# Side-chain changes in a minibinder against a cupin domain protein

The target was a cupin domain protein from Thomasclavelia.

Target sequence: MGLIIKKPDDAIIVNKKDGTHVAYYLFDEYEVHLNSLPPQTEQVWHFHQAIEEVILIIEGEIEIHYLDNDKRMRQRVQPNDLILVKDSIHTLINRSTKECKFVVFRLVLDGKNKRDLIKNDKKVVNML

Starting binder sequence: MILTEGTVNTMIGLLEEAAADDDEDALEAVVRFGERNTFETEAARAEFEEGVREQREQLRRNRQ

The predicted pose of the binder on its target:
């Protein structure tokens, strides 16, 4: 019932197929992901229907690309910029020569009661 | 650490994402995390193990 400190050993460390390095810190209804995106790397395009994500840019130059009424939009984001992705179809892209870092805050409120609703919530989109 | 039912639920979500991404290494990283930690209850362990079996099967289907 007191303060909880999670150490790196308490995180799930994943080197994703798309090149993203992620440390997942998990709580019952919250996740905090520490992401590192190598130079010249693009995440898969995706969206979420039930999950809410906020992205905080920590280090480096990142572009977010997203669809707005089927039009591909591009926006550069800087350290300390905060992005609420909502249900957008989006991707993060590192076009620079340096590693970029960002944190994802993921919320699935009352998730244990909504397991079936949030199952396969991430939708990968093939952008031609 | 002690894996509560809630934490197991979010771990199963990560298994599902790994399978959707066709990323076996990501899926197995979640499995190894479960193996090196303690489940709060036998029900939580059983739920996680079923999730693992289901998502490994999904990866197998993706490769047909």
């Amino acid at each position: 019932m007191g303060l909880i400190i999670k150490k790196p050993d308490d995180a799930i460390i994943v080197n994703k197929k798309d090149g993203t390095h992620v440390a997942y810190y998990l709580f019952d209804e919250y996740e905090v992901h520490l992401n590192s995106l190598p130079p010249q790397t693009e995440q898969v395009w995706h969206f979420h229907q039930a999950i809410e994500e906020v992205i905080l840019i920590i280090e480096g130059e990142i572009e977010i690309h997203y669809l707005d009424n089927d039009k591909r939009m591009r926006q550069r984001v800087q350290p300390n910029d905060l992005i609420l992705v909502k249900d957008s179809i989006h991707t993060l892209i590192n076009r620079s020569t340096k590693e970029c870092k960002f944190v994802v805050f993921r919320l699935v409120l009352d998730g244990k009661n909504k397991r079936d609703l949030i199952k396969n919530d991430k939708k990968v989109v093939n952008m031609l | 650490m002690i894996l509560t039912e809630g934490t197991v639920n979010t771990m199963i979500g990560l298994l599902e994402e790994a399978a959707a991404d066709d990323d076996e290494d990501a899926l197995e990283a979640v499995v190894r995390f479960g193996e090196r930690n303690t489940f709060e209850t036998e029900a939580a362990r059983a739920e996680f193990e079923e999730g693992v079996r289901e998502q490994r099967e999904q990866l197998r289907r993706n490769r047909q």

All structures and outcomes described here were predicted by a model, and none was measured in an experiment.

## F33M

With F33M, the design ranked level with the starting binder, which remained the current lead. In the binder's second helix, Phe33 had rested against target Asp10, Ala11 and Ile12, whereas methionine reached only Ile12. Binder Arg36 lost its hydrogen bond to the target's Ala11 backbone, while binder Ala26 met target Val14. The aromatic ring appeared dispensable.

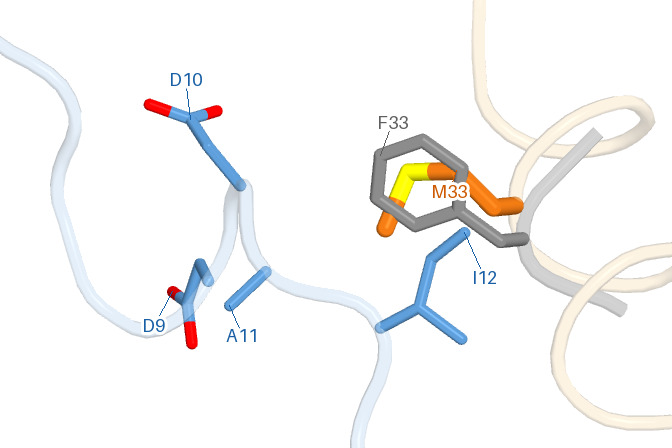
F33M beside target Asp10, Ala11 and Ile12, with the old side chain gray, the new one orange and target residues blue. Dashes in these pictures mark polar contacts in a single prediction; the text follows the consensus of the predictions, so the two can differ.

## G6S

G6S left predicted affinity about the same and was not kept. Gly6, in the binder's first helix, had only grazed target Phe27 and Asp28; serine lay against Asp28 and hydrogen-bonded to its backbone. Losses elsewhere may have offset this: binder Thr4 and Asn9 gave up hydrogen bonds to target Asp28 and Gly111, and binder Met11 left target Leu26.

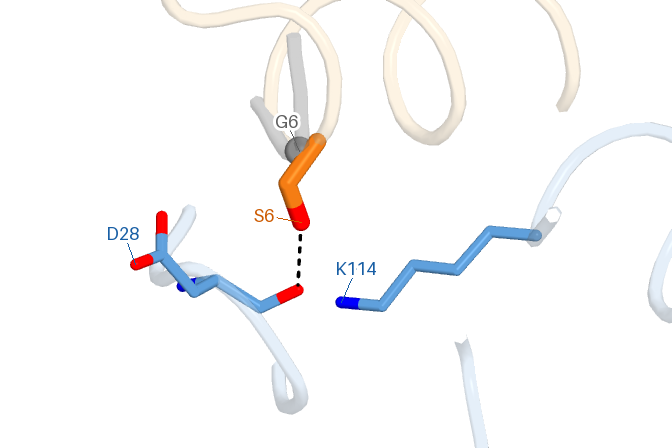
G6S with target Asp28 and Lys114.

## T10Q/L14M

The T10Q/L14M design came out roughly even in the prediction, so the current lead stood. Binder Gln10 retained threonine's contact with target Leu26 and hydrogen-bonded to target Glu31 and the Phe27 backbone. Binder Met14 touched target Tyr24 and Leu26, as leucine had, and also reached Ile12. Binder Met11 and Val30, however, lost their hold on Leu26 and Ile12, suggesting that hydrophobic contact was merely redistributed.

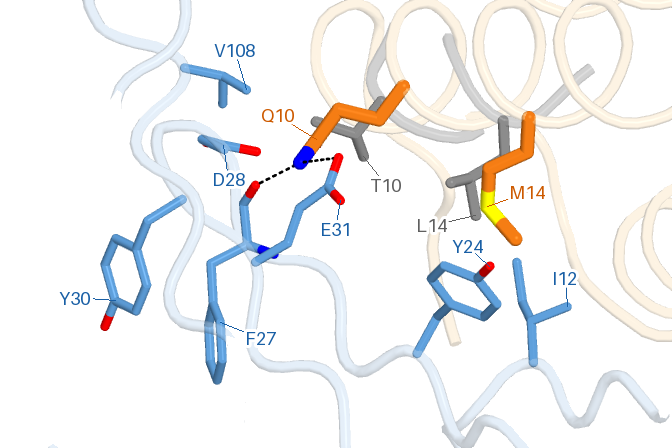
T10Q/L14M among target Ile12, Tyr24, Phe27 and Glu31.

## E17Q/A26S

E17Q/A26S ranked far lower and was dropped. Binder Glu17 had formed a salt bridge with target Arg106 and leaned on Lys122, while binder Ala26 had just brushed target Val14. The model could not place the altered binder reliably, leaving no new contacts to interpret. Loss of the charge was a plausible cause, but this design did not separate the changes.

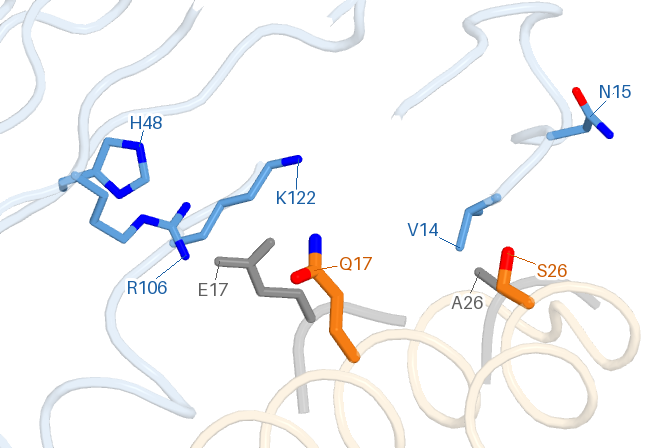
E17Q/A26S with target Val14, Arg106 and Lys122.

## T7R/A26K

By the model, T7R/A26K was much less likely to bind, and it was discarded. Binder Thr7 had sat at the fringe of target Leu26, Phe27 and Asp28, and binder Ala26 near target Val14. Long, positive side chains may have suited these largely nonpolar surroundings poorly, but no dependable arrangement emerged, and neither change could be blamed alone.

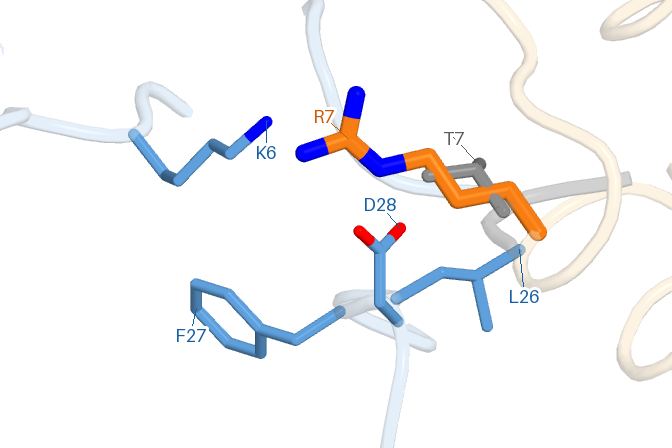
T7R near target Lys6, Leu26, Phe27 and Asp28.

## N9E

Predicted affinity was lower with N9E, which was not adopted. Binder Asn9 had touched target Lys112 and hydrogen-bonded to the Gly111 backbone and, through its own backbone, to target Arg115. Glutamate kept none of this and only skimmed target Asn113; binder Met11 also left target Leu26. Nearby positive residues were apparently not enough to make an acid useful here.

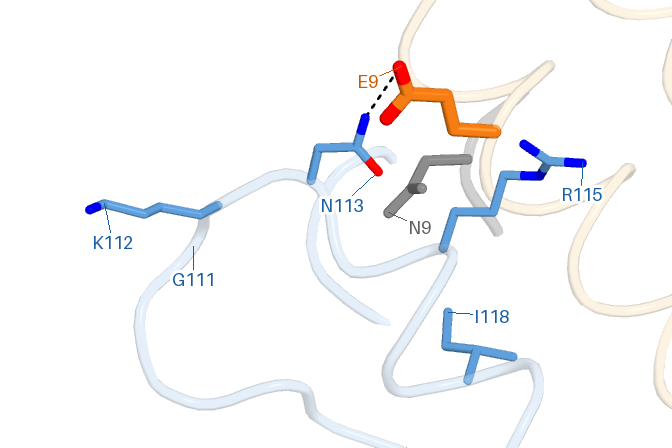
N9E with target Gly111, Lys112, Asn113 and Arg115.

## D21E

D21E ranked higher and became the current lead. At the end of the binder's first helix, Asp21 had paired with target Lys122. Glutamate instead formed a salt bridge with target Lys16 and touched Val44. Since the charge was unchanged, the reach of an extra methylene probably mattered. The gain came although binder Asn9 and Arg36 lost hydrogen bonds to the backbones of target Gly111 and Ala11.

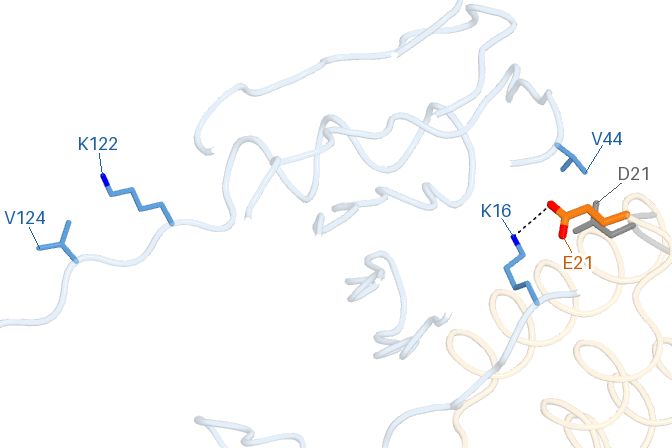
D21E among target Lys16, Val44, Lys122 and Val124.

## T7I/A20V

Added to D21E, T7I/A20V came out ahead in the prediction, and both changes were carried forward. Binder Ile7 settled against target Leu26 and Phe27, which threonine had scarcely reached. Binder Val20 met target Val124, where alanine had made no lasting contact. Both offered branched hydrocarbon to nonpolar partners, a likely source of the gain, though their separate shares were unknown.

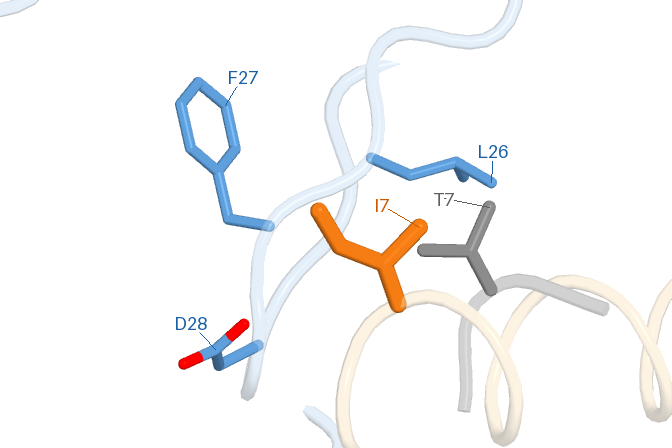
T7I beside target Leu26, Phe27 and Asp28.

## E5W/N9V

E5W/N9V was inferior by the score and was set aside. Binder Glu5 had lightly touched target Lys112, and tryptophan found no stable partner. At binder position 9, valine exchanged asparagine's hydrogen bond to target Arg115 for nonpolar contact with Arg115 and Ile118. The cost could have come from that exchange, the missing acid or an exposed indole ring.

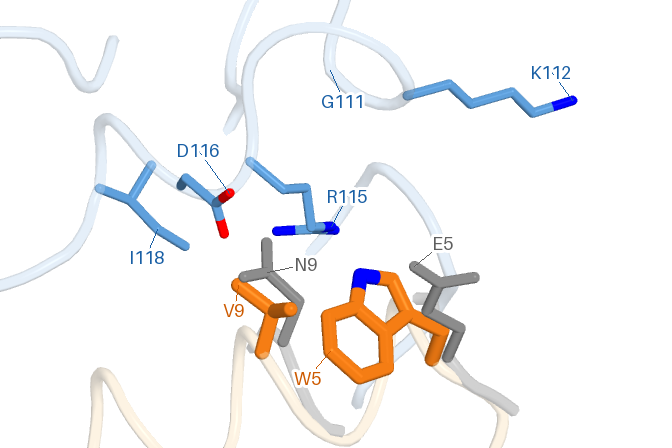
E5W/N9V with target Lys112, Arg115 and Ile118.

## V20F

The V20F design fell behind in the prediction, so valine stayed. Binder Phe20 lost the contact with target Val124 and found no steady replacement. Binder Glu16 also lost its salt bridge to target Arg115 and its contact with Asn120. Of alanine, valine and phenylalanine, only valine engaged the target, suggesting a site suited to moderate bulk.

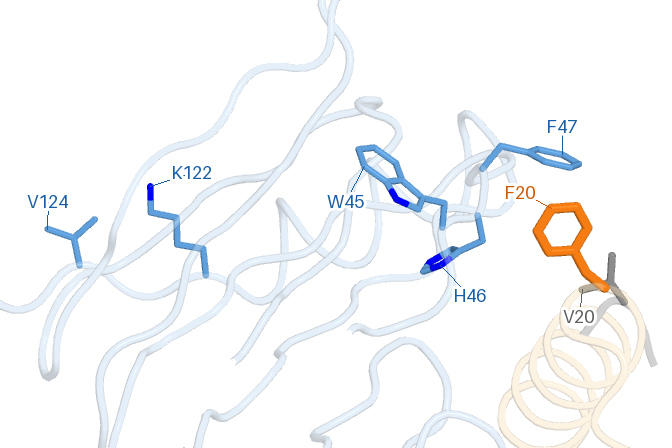
V20F near target Trp45, His46, Phe47 and Val124.

## E17Q

On its own, E17Q gave far lower predicted affinity and was rejected. Binder Gln17 still lay against target Lys122 and hydrogen-bonded to Tyr24 and Arg106, but the salt bridge to Arg106 was gone. Binder Asn9 and Glu16 also lost their bonds to target Arg115. Glutamine nearly matches glutamate in shape, so the result pointed to charge, which could also have explained E17Q/A26S.

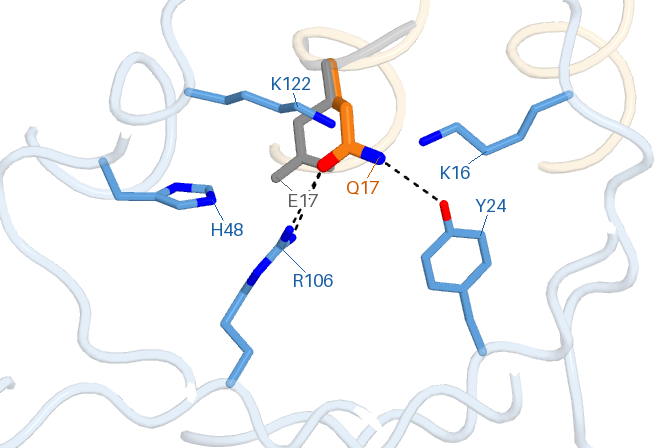
E17Q among target Tyr24, Arg106 and Lys122.

## T10S

T10S proved superior by the score and joined the current lead. In the preceding lead, binder Thr10 had simply rested against target Glu31. Serine hydrogen-bonded to that carboxylate and touched target Leu26, although binder Asn9 lost a hydrogen bond to target Arg115. Removing the methyl group may have let the hydroxyl orient better. Glutamine had also bonded to Glu31 without a gain, but alongside L14M and in an earlier lead.

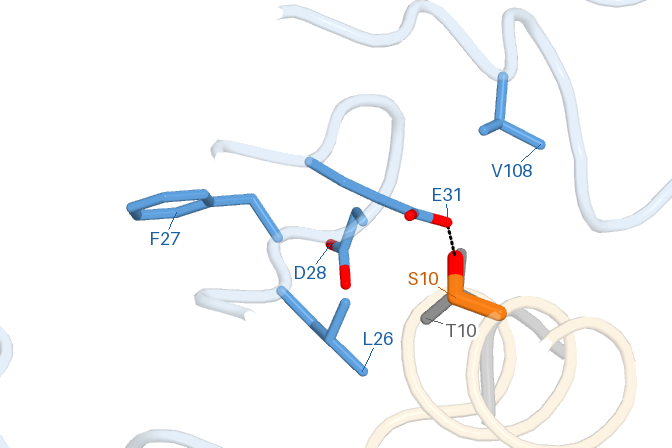
T10S beside target Leu26, Phe27 and Glu31.

## R63Q

R63Q made little difference to the ranking and was not retained. Near the end of the binder's third helix, neither arginine nor glutamine held a contact with the target. Elsewhere, target Arg115 gained a hydrogen bond from binder Asn9 and a salt bridge from binder Glu47, with no evident benefit.

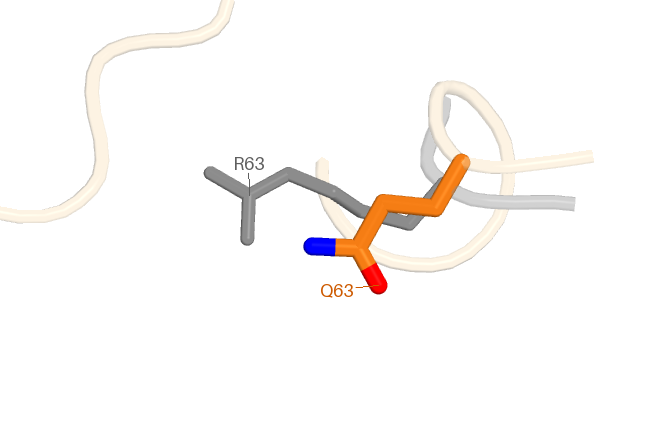
R63Q, with no target residue close enough to be drawn.

## E17K/A29E

E17K/A29E came out far behind in the prediction and was abandoned. Binder Glu17 had bridged target Arg106 and Lys122; lysine instead brought positive charge close to target Lys16 and Lys122. Binder Leu14 and Glu16 also lost contact with target Leu26 and Asn120, respectively. Binder position 29 stayed marginal, near target Ile12 and Ile13. Charge reversal at 17 was the likelier cause, given E17Q, though it was not isolated.

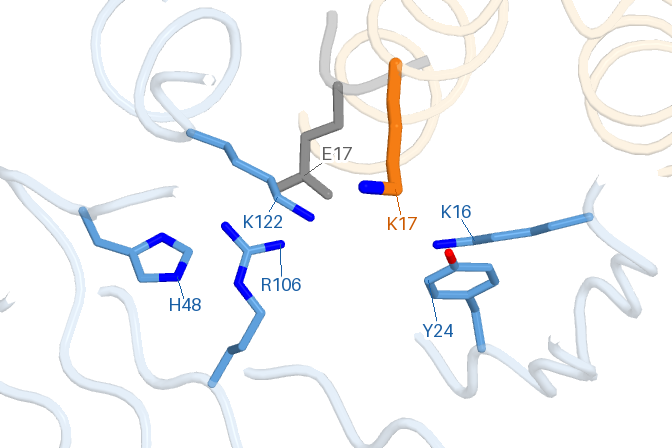
E17K among target Lys16, Arg106 and Lys122.

## E16Q

With E16Q, predicted affinity held about steady, and the current lead was unchanged. Binder Glu16 had formed a salt bridge with target Arg115 and a hydrogen bond to the Asn120 backbone. Glutamine bonded to target Asn120 and the Lys122 backbone and touched Lys119, which binder Ile12 now also reached. These contacts apparently compensated for the lost ion pair.

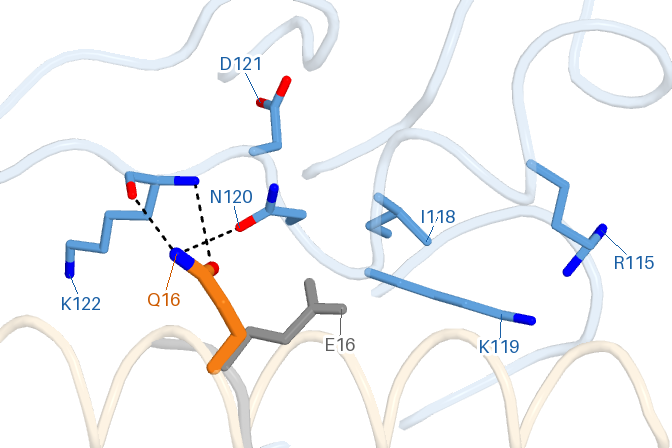
E16Q with target Arg115, Lys119, Asn120 and Lys122.

## E16Y

E16Y also ranked alongside the current lead without replacing it. Binder Tyr16 gave up the bridge to target Arg115, lay along Lys119, Asn120 and Lys122, and hydrogen-bonded to the Lys122 backbone. Binder Glu17 lost its salt bridge to that lysine. Position 16 thus seemed to accept quite different side chains capable of hydrogen bonding.

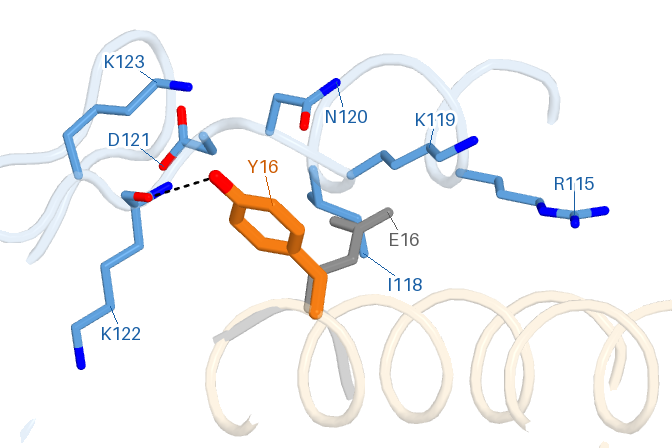
E16Y with target Arg115, Lys119, Asn120 and Lys122.

## E21K/D23S

The model rated E21K/D23S much less likely to bind, and neither change was kept. Binder Glu21 had paired with target Lys16 and Lys122 and touched Val124; lysine faced those lysines with like charge. In the following binder loop, Ser23 lost aspartate's hydrogen bond to the target's Lys17 backbone, and binder Asp22 lost its salt bridge and backbone hydrogen bond to Lys17. Repulsion and loop detachment may both have contributed.

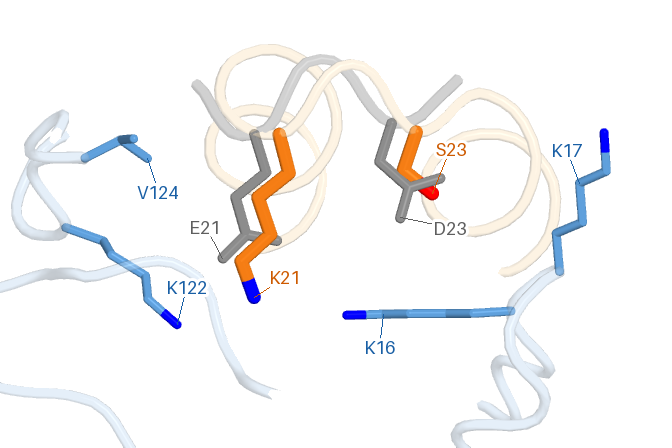
E21K/D23S near target Lys16, Lys17, Lys122 and Val124.

## A29W

A29W ranked far lower and was not taken up. In the binder's second helix, Ala29 had made only glancing contact with target Ile12, Ile13 and Val14. Tryptophan pressed against Val14, while binder Arg36 lost its hydrogen bond to the target's Ala11 backbone. The ring may have crowded the helix against this strand, but the contacts alone did not explain so large a drop.

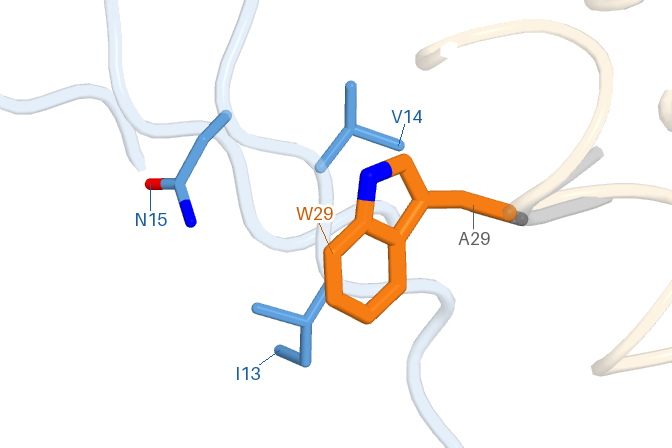
A29W beside target Ile13, Val14 and Asn15.

## The final design: T7I/T10S/A20V/D21E

The best design overall carried T7I/T10S/A20V/D21E. It ranked far higher than the starting binder, and its interface was predicted with confidence.

Final binder sequence: MILTEGIVNSMIGLLEEAAVEDDEDALEAVVRFGERNTFETEAARAEFEEGVREQREQLRRNRQ

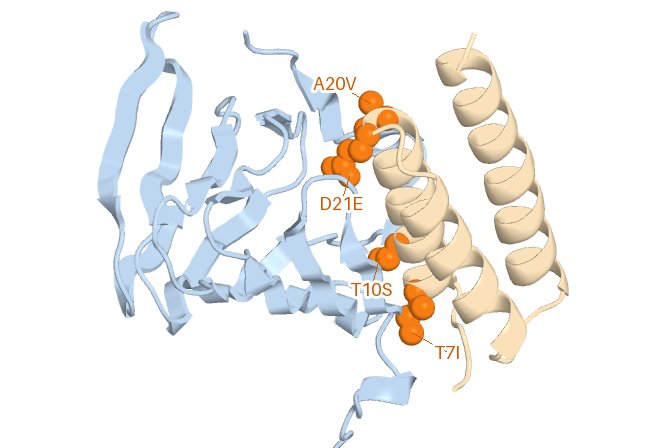
The whole final complex, with the target pale blue, the binder pale orange and the side chains that differ from the start as orange spheres.

## What the predictions favored

The predictions favored acids facing the target's basic patch. Binder Glu17, paired with target Arg106 and Lys122, was the clearest requirement, since even its amide counterpart fared far worse. Glutamate was preferred to aspartate at binder position 21, where it finally reached target Lys16 and Lys122, and binder Asp22 and Asp23 held target Lys17.

Around these charges, the model favored moderate hydrophobic side chains on the first helix: binder Ile7 against target Leu26 and Phe27, binder Leu14 against target Tyr24 and Leu26, and binder Val20 against target Val124. A small hydroxyl at binder position 10 suited target Glu31, and neither design that replaced binder Asn9 matched its lead. Binder positions 6, 16, 33 and 63 tolerated the changes tried.

The things to avoid, by the model, were loss of the acid at binder position 17, an acid at 9, and large aromatic rings at 20 or 29. Designs with positive residues at 17, at 21, or at 7 and 26 together also ranked far lower, although each involved paired changes. Extra contacts alone often brought nothing; matching the charge and size of each side chain to its site appeared to matter more.